Side-chain recognition of a collagen VII domain by an antibody Fv

The target was a fibronectin type-III domain of human collagen alpha-1(VII), the protein of the skin's anchoring fibrils.

Target sequence: PSIELRVVDTSIDSVTLAWTPVSRASSYILSWRPLRGPGQEVPGSPQTLPGISSSQRVTGLEPGVSYIFSLTPVLDGVRGPEASVTQTPVCPRG

Starting Fv: VH: EVQLQQSGAELVKPGASVKLSCTSSGFPFTFSLIQWVKQRPEEGLEWIGRIDLNDGEIKYDPKFQGKATITVDTSSNTAYLQLNSLTSEDTALYYCTRADAEYGRLKNYWGQGTLVTVSA VL: DIQMTQSPASLSASVGETVTITCRASGNVLGSLSWFQQKQGKSPQLLVYSASNLADGVPSRFSGSGSGTQYSLKINSLQPEDFGTYYCQHLWDTPFTFGGGTKLEIK

Here is the predicted structure of the unmutated complex.
């Protein structure tokens, strides 16, 4: 079974993710990429998080652009199943 | 149950190359980490490198860069270690080891080891 | 590259005693640390992963602990089958180096 990855907050240029920790994970790999359709974009760099982590705020996102966020637990260098969620940062000026 | 069967002992001359195999039975390769480990007689374990089957990424200890080449054939569930330009320093027992993450648990398997003897 | 310093290099103990083996990493390995047991003439076997989780089939007299750069393996009430050599390995950032080993011998 995969991690339950959720969006718990958004702003104009950020998304905050939360998940139920995998108790035996030594780390997590978090990555994100924009969903722009034709003319594919360059994905963001992956971020390694400590195994005690249960949330992460991702900043520097383009307002109004949808992103897919992917989280993979790691047990001593071995990757487990990936979880993902899609979210657009909120545009508050409307 | 996963078992790792390694190829048989090798007696080779200095300067030669050898290719060792490690075949996994039981469950096929999935999101596995495969590592190769060297153990000289009466000495400790020395990490050579690994391949991460999630993305095919291969990493080596710098001491083995150029000496060792790791490859895999997923259709036969076999990992390979090629050792080049052999010297007496390469005489050792070579292990393959496999680790799988499953439902938040780590499963780890070791082959029986392949003895490589480099003799003039 | 992260280096693992394992101590002691050798240890003599009697059946029934409790022993502790330590590994120190030259940089933070964030709990990504495994312990292995190797009996004479045999392949290593995993005892502990992610610093403190017992591998399947490993007796509860084994326990791992630690964080950051300092990790320990404790063996309570030694049994005759526990004698052999123990290694730590970090699996945080490559190379995944091993400690130098601890040879546990019967006193």
């Amino acid at each position: 079974p995969s991690i339950e990855l959720r969006v718990v907050d958004t702003s104009i240029d950020s998304v905050t993710l939360a998940w139920t920790p995998v108790s035996r994970a030594s780390s997590y790999i978090l990555s994100w990429r924009p969903l722009r359709g034709p003319g594919q974009e360059v994905p963001g760099s992956p971020q390694t998080l400590p195994g005690i982590s249960s949330s992460q705020r991702v900043t520097g996102l383009e307002p109004g652009v949808s992103y897919i966020f992917s989280l993979t637990p790691v047990l001593d260098g071995v990757r487990g199943p990936e979880a993902s969620v899609t979210q657009t940062p909120v545009c508050p000026r409307g | 149950e996963v078992q790792l069967q390694q190829s048989g002992a090798e007696l080779v001359k200095p300067g030669a190359s050898v290719k060792l195999s490690c075949t996994s039975s039981g469950f096929p390769f999935t999101f596995s980490l495969i590592q190769w480990v060297k153990q000289r007689p009466e000495e400790g374990l020395e990490w050579i490198g690994r391949i991460d089957l999630n993305d095919g990424e291969i990493k080596y200890d710098p001491k083995f860069q150029g000496k060792a080449t790791i490859t895999v054939d997923t259709s036969s569930n076999t990992a390979y270690l090629q050792l080049n330009s052999l010297t007496s320093e390469d005489t050792a027992l070579y292990y393959c080891t496999r680790a799988d993450a499953e439902y938040g648990r780590l499963k780890n398997y070791w082959g029986q080891g392949t003895l490589v003897t480099v003799s003039a | 590259d992260i280096q693992m310093t394992q101590s002691p290099a050798s240890l003599s103990a009697s059946v029934g005693e409790t022993v502790t083996i330590t590994c120190r990493a030259s940089g933070n390995v964030l709990g990504s640390l495994s312990w292995f047991q190797q009996k004479q003439g045999k392949s290593p076997q995993l005892l502990v992963y992610s610093a403190s989780n017992l591998a399947d089939g490993v007796p509860s007299r084994f326990s791992g602990s630690g964080s950051g750069t300092q990790y320990s393996l404790k063996i309570n009430s030694l049994q005759p089958e526990d004698f052999g050599t123990y290694y730590c390995q970090h699996l945080w950032d490559t190379p995944f180096t091993f400690g130098g080993g601890t040879k546990l011998e019967i006193k």

The site centered on target L75 to R79, with R24 to S27 alongside. Each chain is numbered sequentially, and antibody residues are labeled heavy or light. All structures and binding effects were computed rather than measured. Each variant was compared with the baseline, the best design up to that point.

The first variant combined heavy R105→E with light S34→Y. The arginine had sat near the like charge of target R24, and the serine had hydrogen-bonded to target D76. The pair probably left the Fv binding less tightly. No reliable complex emerged, but tyrosine may have crowded D76 enough to outweigh any relief of repulsion.

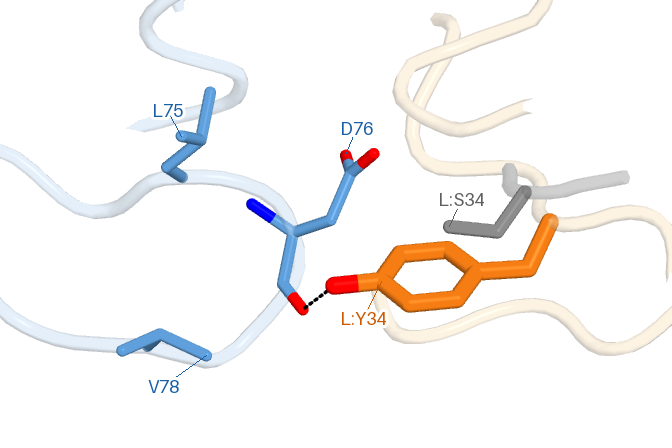
Light S34→Y near target L75, D76 and V78, with the old side chain gray, the new one orange and target residues blue. These views use one predicted model apiece and draw its polar contacts as dashes; the text counts only contacts that most of the models share.

Heavy A99→G and light S32→R replaced an alanine that grazed target V78 and another serine bonded to target D76. Predicted binding weakened relative to the baseline. The Fv again could not be placed with confidence; arginine, though complementary to aspartate in charge, may have been too long here.

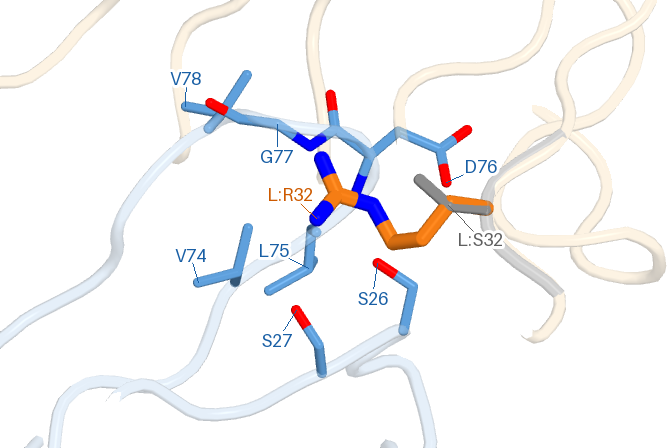
Light S32→R, overlaid on the baseline pose, near target S26, S27 and D76.

Heavy A99→G was next paired with light L91→F, where leucine had rested against target D76. Once these were introduced, the modelled interaction strengthened greatly, and the variant became the baseline. The phenylalanine covered both D76 and G77, while the glycine still only grazed V78. Heavy L33 reached G77, light S32 bonded to target S26, and the light S34 backbone bonded to D76. Heavy A101, heavy Y103 and light S50 each lost some contact. A broad ring plausibly suited the exposed backbone at G77, although neither substitution was tested alone.

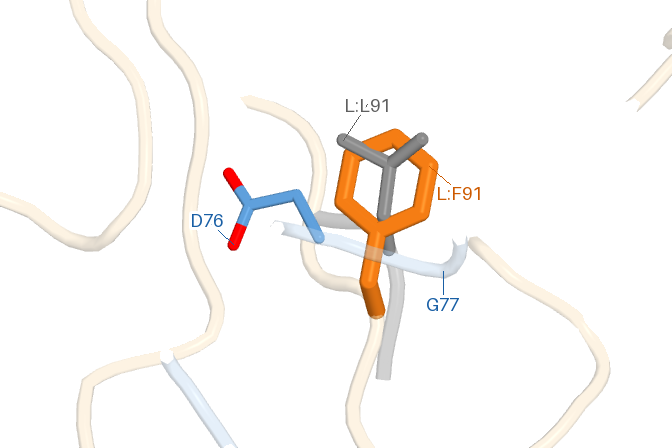
Light L91→F beside target D76 and G77.

Heavy N54→Q and light N53→E altered asparagines lying against target R79 and R24, respectively. They probably loosened binding. Yet the glutamine added a hydrogen bond to the R79 backbone, and the glutamate formed a salt bridge with R24. These contacts did not explain the loss, though exposed polar pairs often barely repay the cost of shedding water.

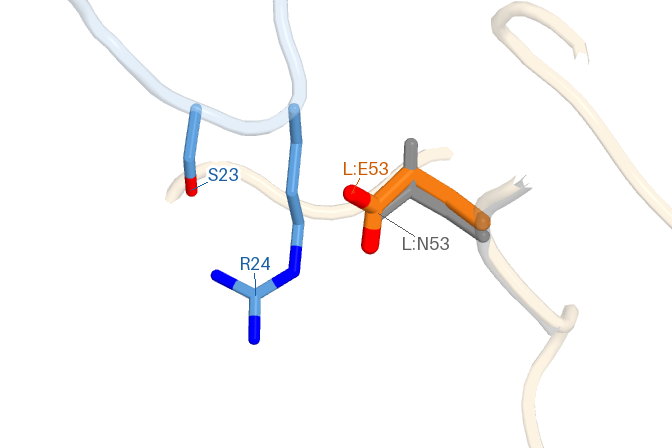
Light N53→E beside target S23 and R24.

Heavy A101→V, G104→Y and N108→F were combined with light A51→S. Heavy A101 had only brushed target V78 to G80, and heavy G104 target R24 and L75; the other two had no steady contact. Predicted binding improved, and all four were carried into a new baseline. The valine now fitted against target L75, V78, R79 and G80. The tyrosine lay across target P1, S2, I3, V22, P73 and P81, hydrogen-bonding to the backbones of P1 and I3. Covering this largely nonpolar surface likely supplied the gain, since the other two substitutions remained out of steady contact.

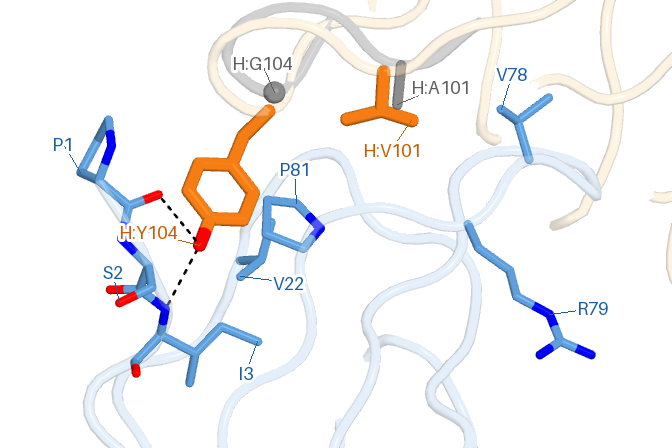
Heavy G104→Y and A101→V among target P1, I3, V22, V78, R79 and P81.

Another variant joined heavy N54→V with light S32→T, S50→E and F91→R. The old residues had touched, in order, target R79; S26; R24, S26 and D76; and D76 and G77. Binding was predicted to be far looser. The valine still met R79 and the arginine formed a salt bridge with D76, but G77 lost its ring and the threonine lost the S26 bond. The glutamate, despite new hydrogen bonds, brought negative charge beside D76, and heavy Y104 slipped from P1 and P73. Repulsion and lost packing may have outweighed the polar gains.

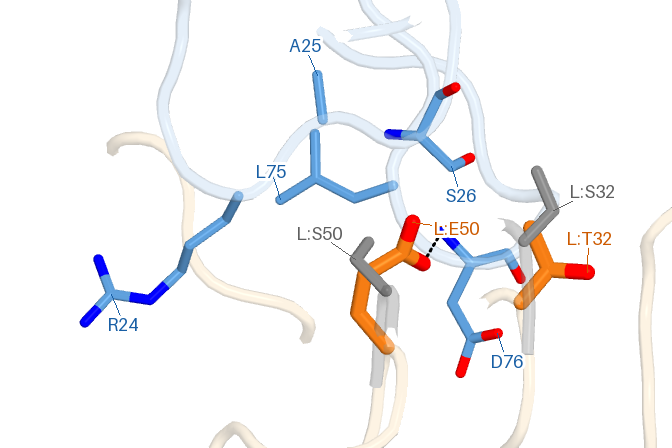
Light S50→E and S32→T near target R24, S26 and D76.

Heavy L33→V came with light L33→W, S50→G and F91→M. Heavy L33 had contacted target G77 and V78, and the three light residues had all met D76, with light S50 also reaching R24 and S26, and light F91 reaching G77. The computed interaction weakened sharply. Valine and methionine both fell short of G77, glycine gave up R24 and S26, and the tryptophan merely kept a backbone bond to D76. The light S34 backbone also released D76, suggesting a looser grip on the whole turn.

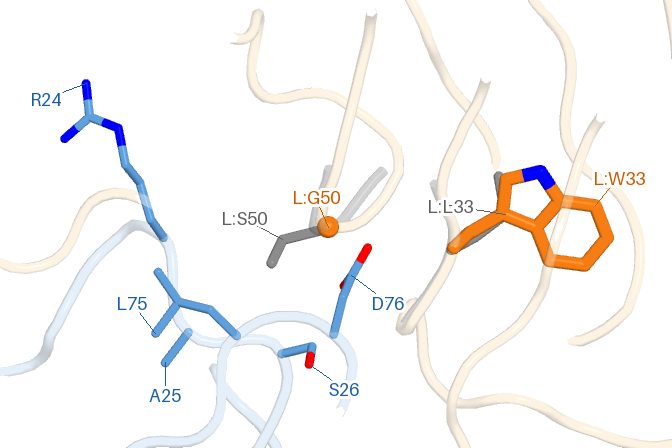
Light S50→G and L33→W near target R24, S26 and D76.

Heavy F31→I, D55→V, G99→D and Y104→G were made together. Heavy F31 had no steady contact, D55 formed a salt bridge with target R79, G99 grazed target V78, and Y104 covered the patch around target I3. With these in place, predicted binding fell steeply. No dependable structure resulted, but removing both a salt bridge and a large aromatic contact was a plausible cause.

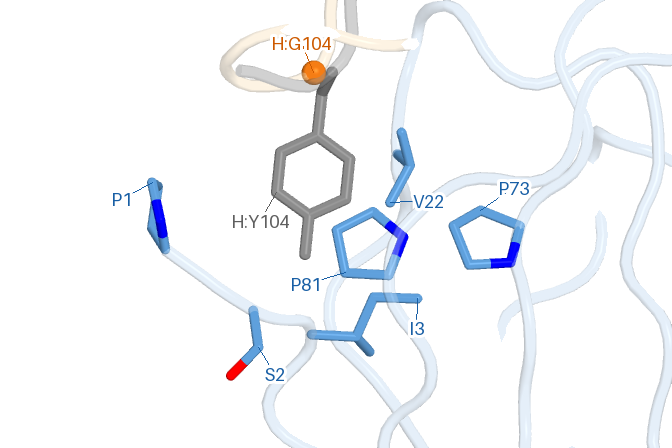
Heavy Y104→G, overlaid on the baseline pose, near target P1, I3, V22, P73 and P81.

Heavy N54→W and light L33→Y replaced the asparagine against target R79 and a leucine whose backbone bonded to target D76. They probably left the Fv less tightly bound. The tryptophan reached E82 as well as R79, the backbone bond persisted, and light L30 gained target P50. The contacts offered no explanation, though the largely inward-facing light position 33 may have accommodated a ring poorly.

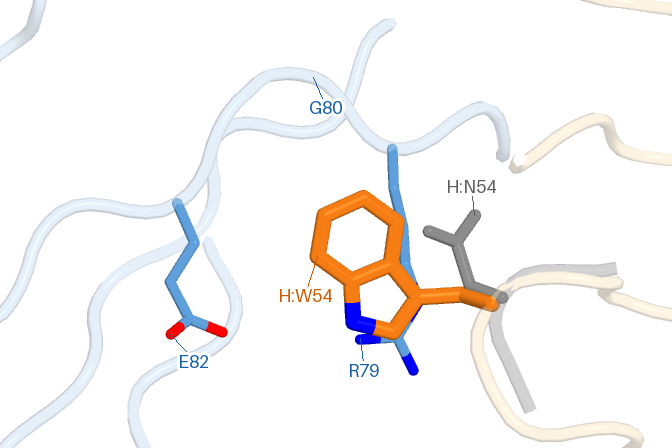
Heavy N54→W near target R79, G80 and E82.

Heavy L106→F and light Y49→F changed the leucine against target L75 and V78 and the framework tyrosine against target R24. Predicted binding dropped far below the baseline. Both phenylalanines kept those partners, but heavy Y104 lost P73 and heavy R105 moved off R24. A rigid ring at heavy 106 may have displaced its neighbors, although the missing tyrosine hydroxyl could also have mattered.

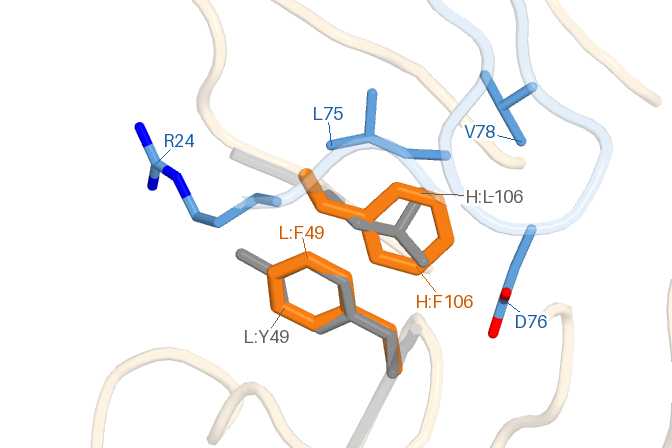
Heavy L106→F and light Y49→F near target R24, L75 and V78.

Heavy Y104→G and L106→D were combined with light L33→M and F91→R. The heavy residues had covered the target's I3 patch and its L75 and V78, while both light residues had met D76. Once these were introduced, the modelled interaction became much weaker. The binding geometry was unresolved, but exchanging three large contact residues for glycine and charges likely stripped away much of the nonpolar interface.

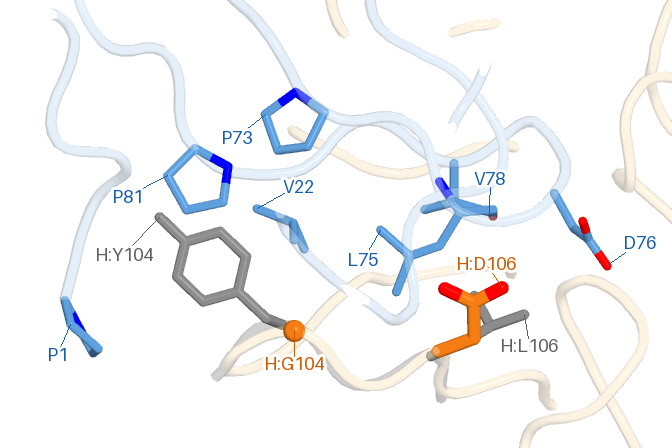
Heavy Y104→G and L106→D, overlaid on the baseline pose, near target V22, P73, L75 and V78.

Heavy D100→F and light S50→D replaced an aspartate that skimmed target V78 and the serine touching target R24, S26 and D76. Binding probably became much looser. The phenylalanine still only skimmed V78. The new aspartate bonded to S26 and the D76 backbone but lost the R24 bond and approached the charge of D76. Glutamate and glycine had also forfeited that R24 bond, suggesting that a small neutral hydroxyl suited this position.

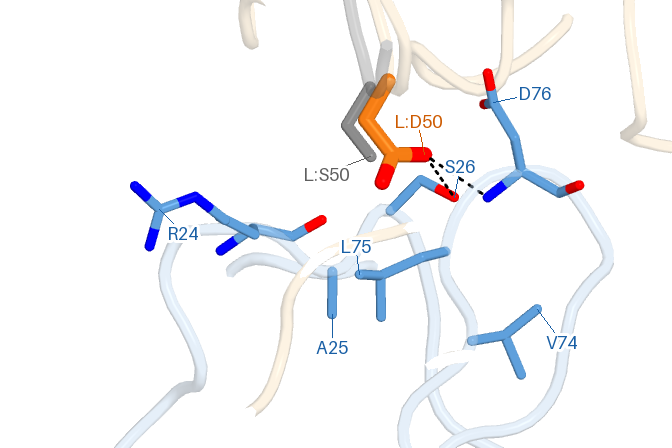
Light S50→D near target R24, S26, L75 and D76.

Heavy N54→Q returned with heavy G99→M, at positions that had rested on target R79 and grazed target V78. Predicted binding weakened relative to the baseline. The glutamine again bonded to the R79 backbone, the methionine pressed against V78, and heavy F31 reached G80 and P81. However, heavy V101 lost R79 and the light S34 backbone lost D76, so added bulk may have shifted the existing fit.

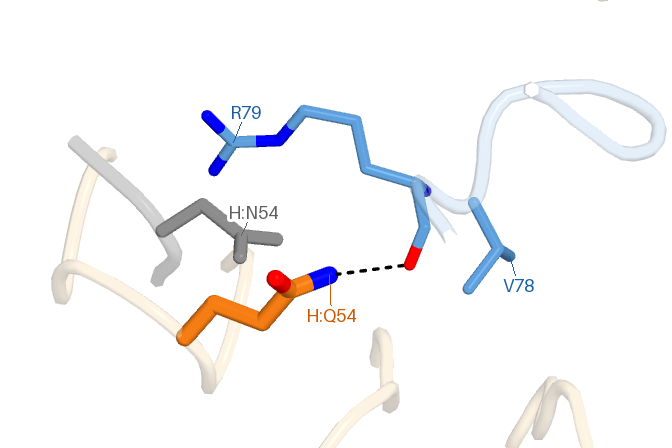
Heavy N54→Q beside target V78 and R79.

Heavy Y103→F and Y104→W exchanged a tyrosine without steady contact and the one covering the target's I3 patch. With both introduced, the computed interaction stayed about the same, and the baseline was retained. The phenylalanine made no steady contact either. The tryptophan lost P1 and the backbone hydrogen bonds but still covered S2, I3, V22, P73 and P81, suggesting that aromatic coverage mattered more than those bonds.

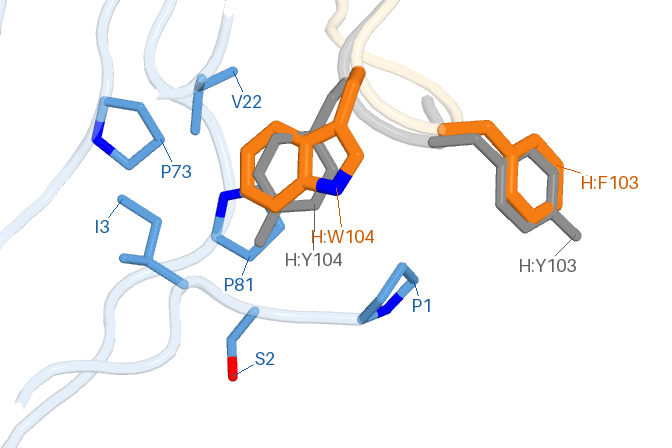
Heavy Y104→W and Y103→F near target S2, I3, V22, P73 and P81.

Heavy F31→Y and D52→G accompanied light S34→L and Y49→W. Heavy F31 had lacked a steady partner, heavy D52 had paired with target R79, light S34 had bonded to target D76, and light Y49 had lain against target R24. The set probably left binding far weaker. No trustworthy complex was obtained, but both R79 and D76 had been deprived of a polar side-chain partner.

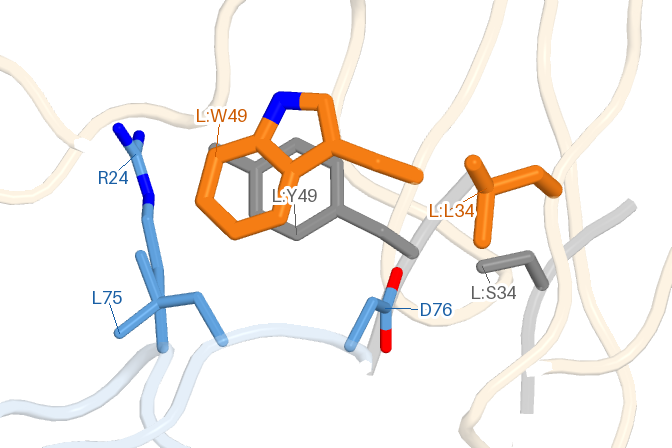
Light Y49→W and S34→L near target R24, L75 and D76.

The best design carried heavy A99→G, A101→V, G104→Y and N108→F with light A51→S and L91→F. It was predicted to bind far better than the start, with moderate confidence in the modelled interface.

Final Fv: VH: EVQLQQSGAELVKPGASVKLSCTSSGFPFTFSLIQWVKQRPEEGLEWIGRIDLNDGEIKYDPKFQGKATITVDTSSNTAYLQLNSLTSEDTALYYCTRGDVEYYRLKFYWGQGTLVTVSA VL: DIQMTQSPASLSASVGETVTITCRASGNVLGSLSWFQQKQGKSPQLLVYSSSNLADGVPSRFSGSGSGTQYSLKINSLQPEDFGTYYCQHFWDTPFTFGGGTKLEIK

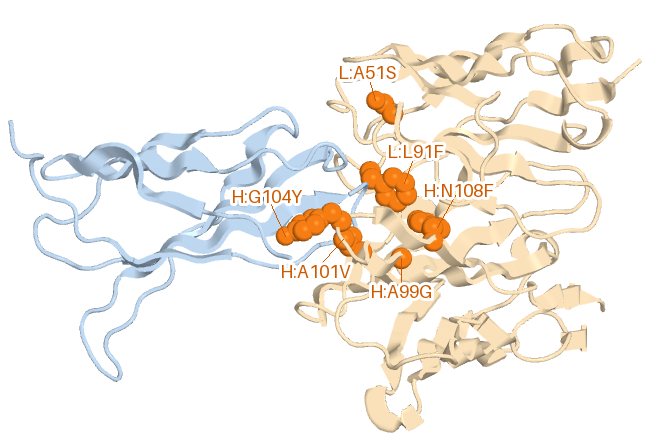
The whole final complex, with the target pale blue, the Fv pale orange and side chains that differ from the start as orange spheres.

Although substitutions were never tested singly, the predictions favored a close nonpolar fit around target L75 to V78: phenylalanine at light 91, leucines at heavy 33 and 106, and valine at heavy 101. They also favored a large aromatic, tyrosine or tryptophan, at heavy 104 over target I3, V22, P73 and P81. The preferred polar contacts were small serines at light 32, 34 and 50 around target S26 and D76, and aspartates at heavy 52 and 55 for target R79, with heavy N54 and light Y49 left intact.

The predictions argued against acids at light 50, larger residues in place of those serines, arginine at light 91, and loss of the ring at heavy 104. Added salt bridges and hydrogen bonds did not by themselves signal better predicted binding; the gains came with broader packing that preserved the polar partners of target D76 and R79.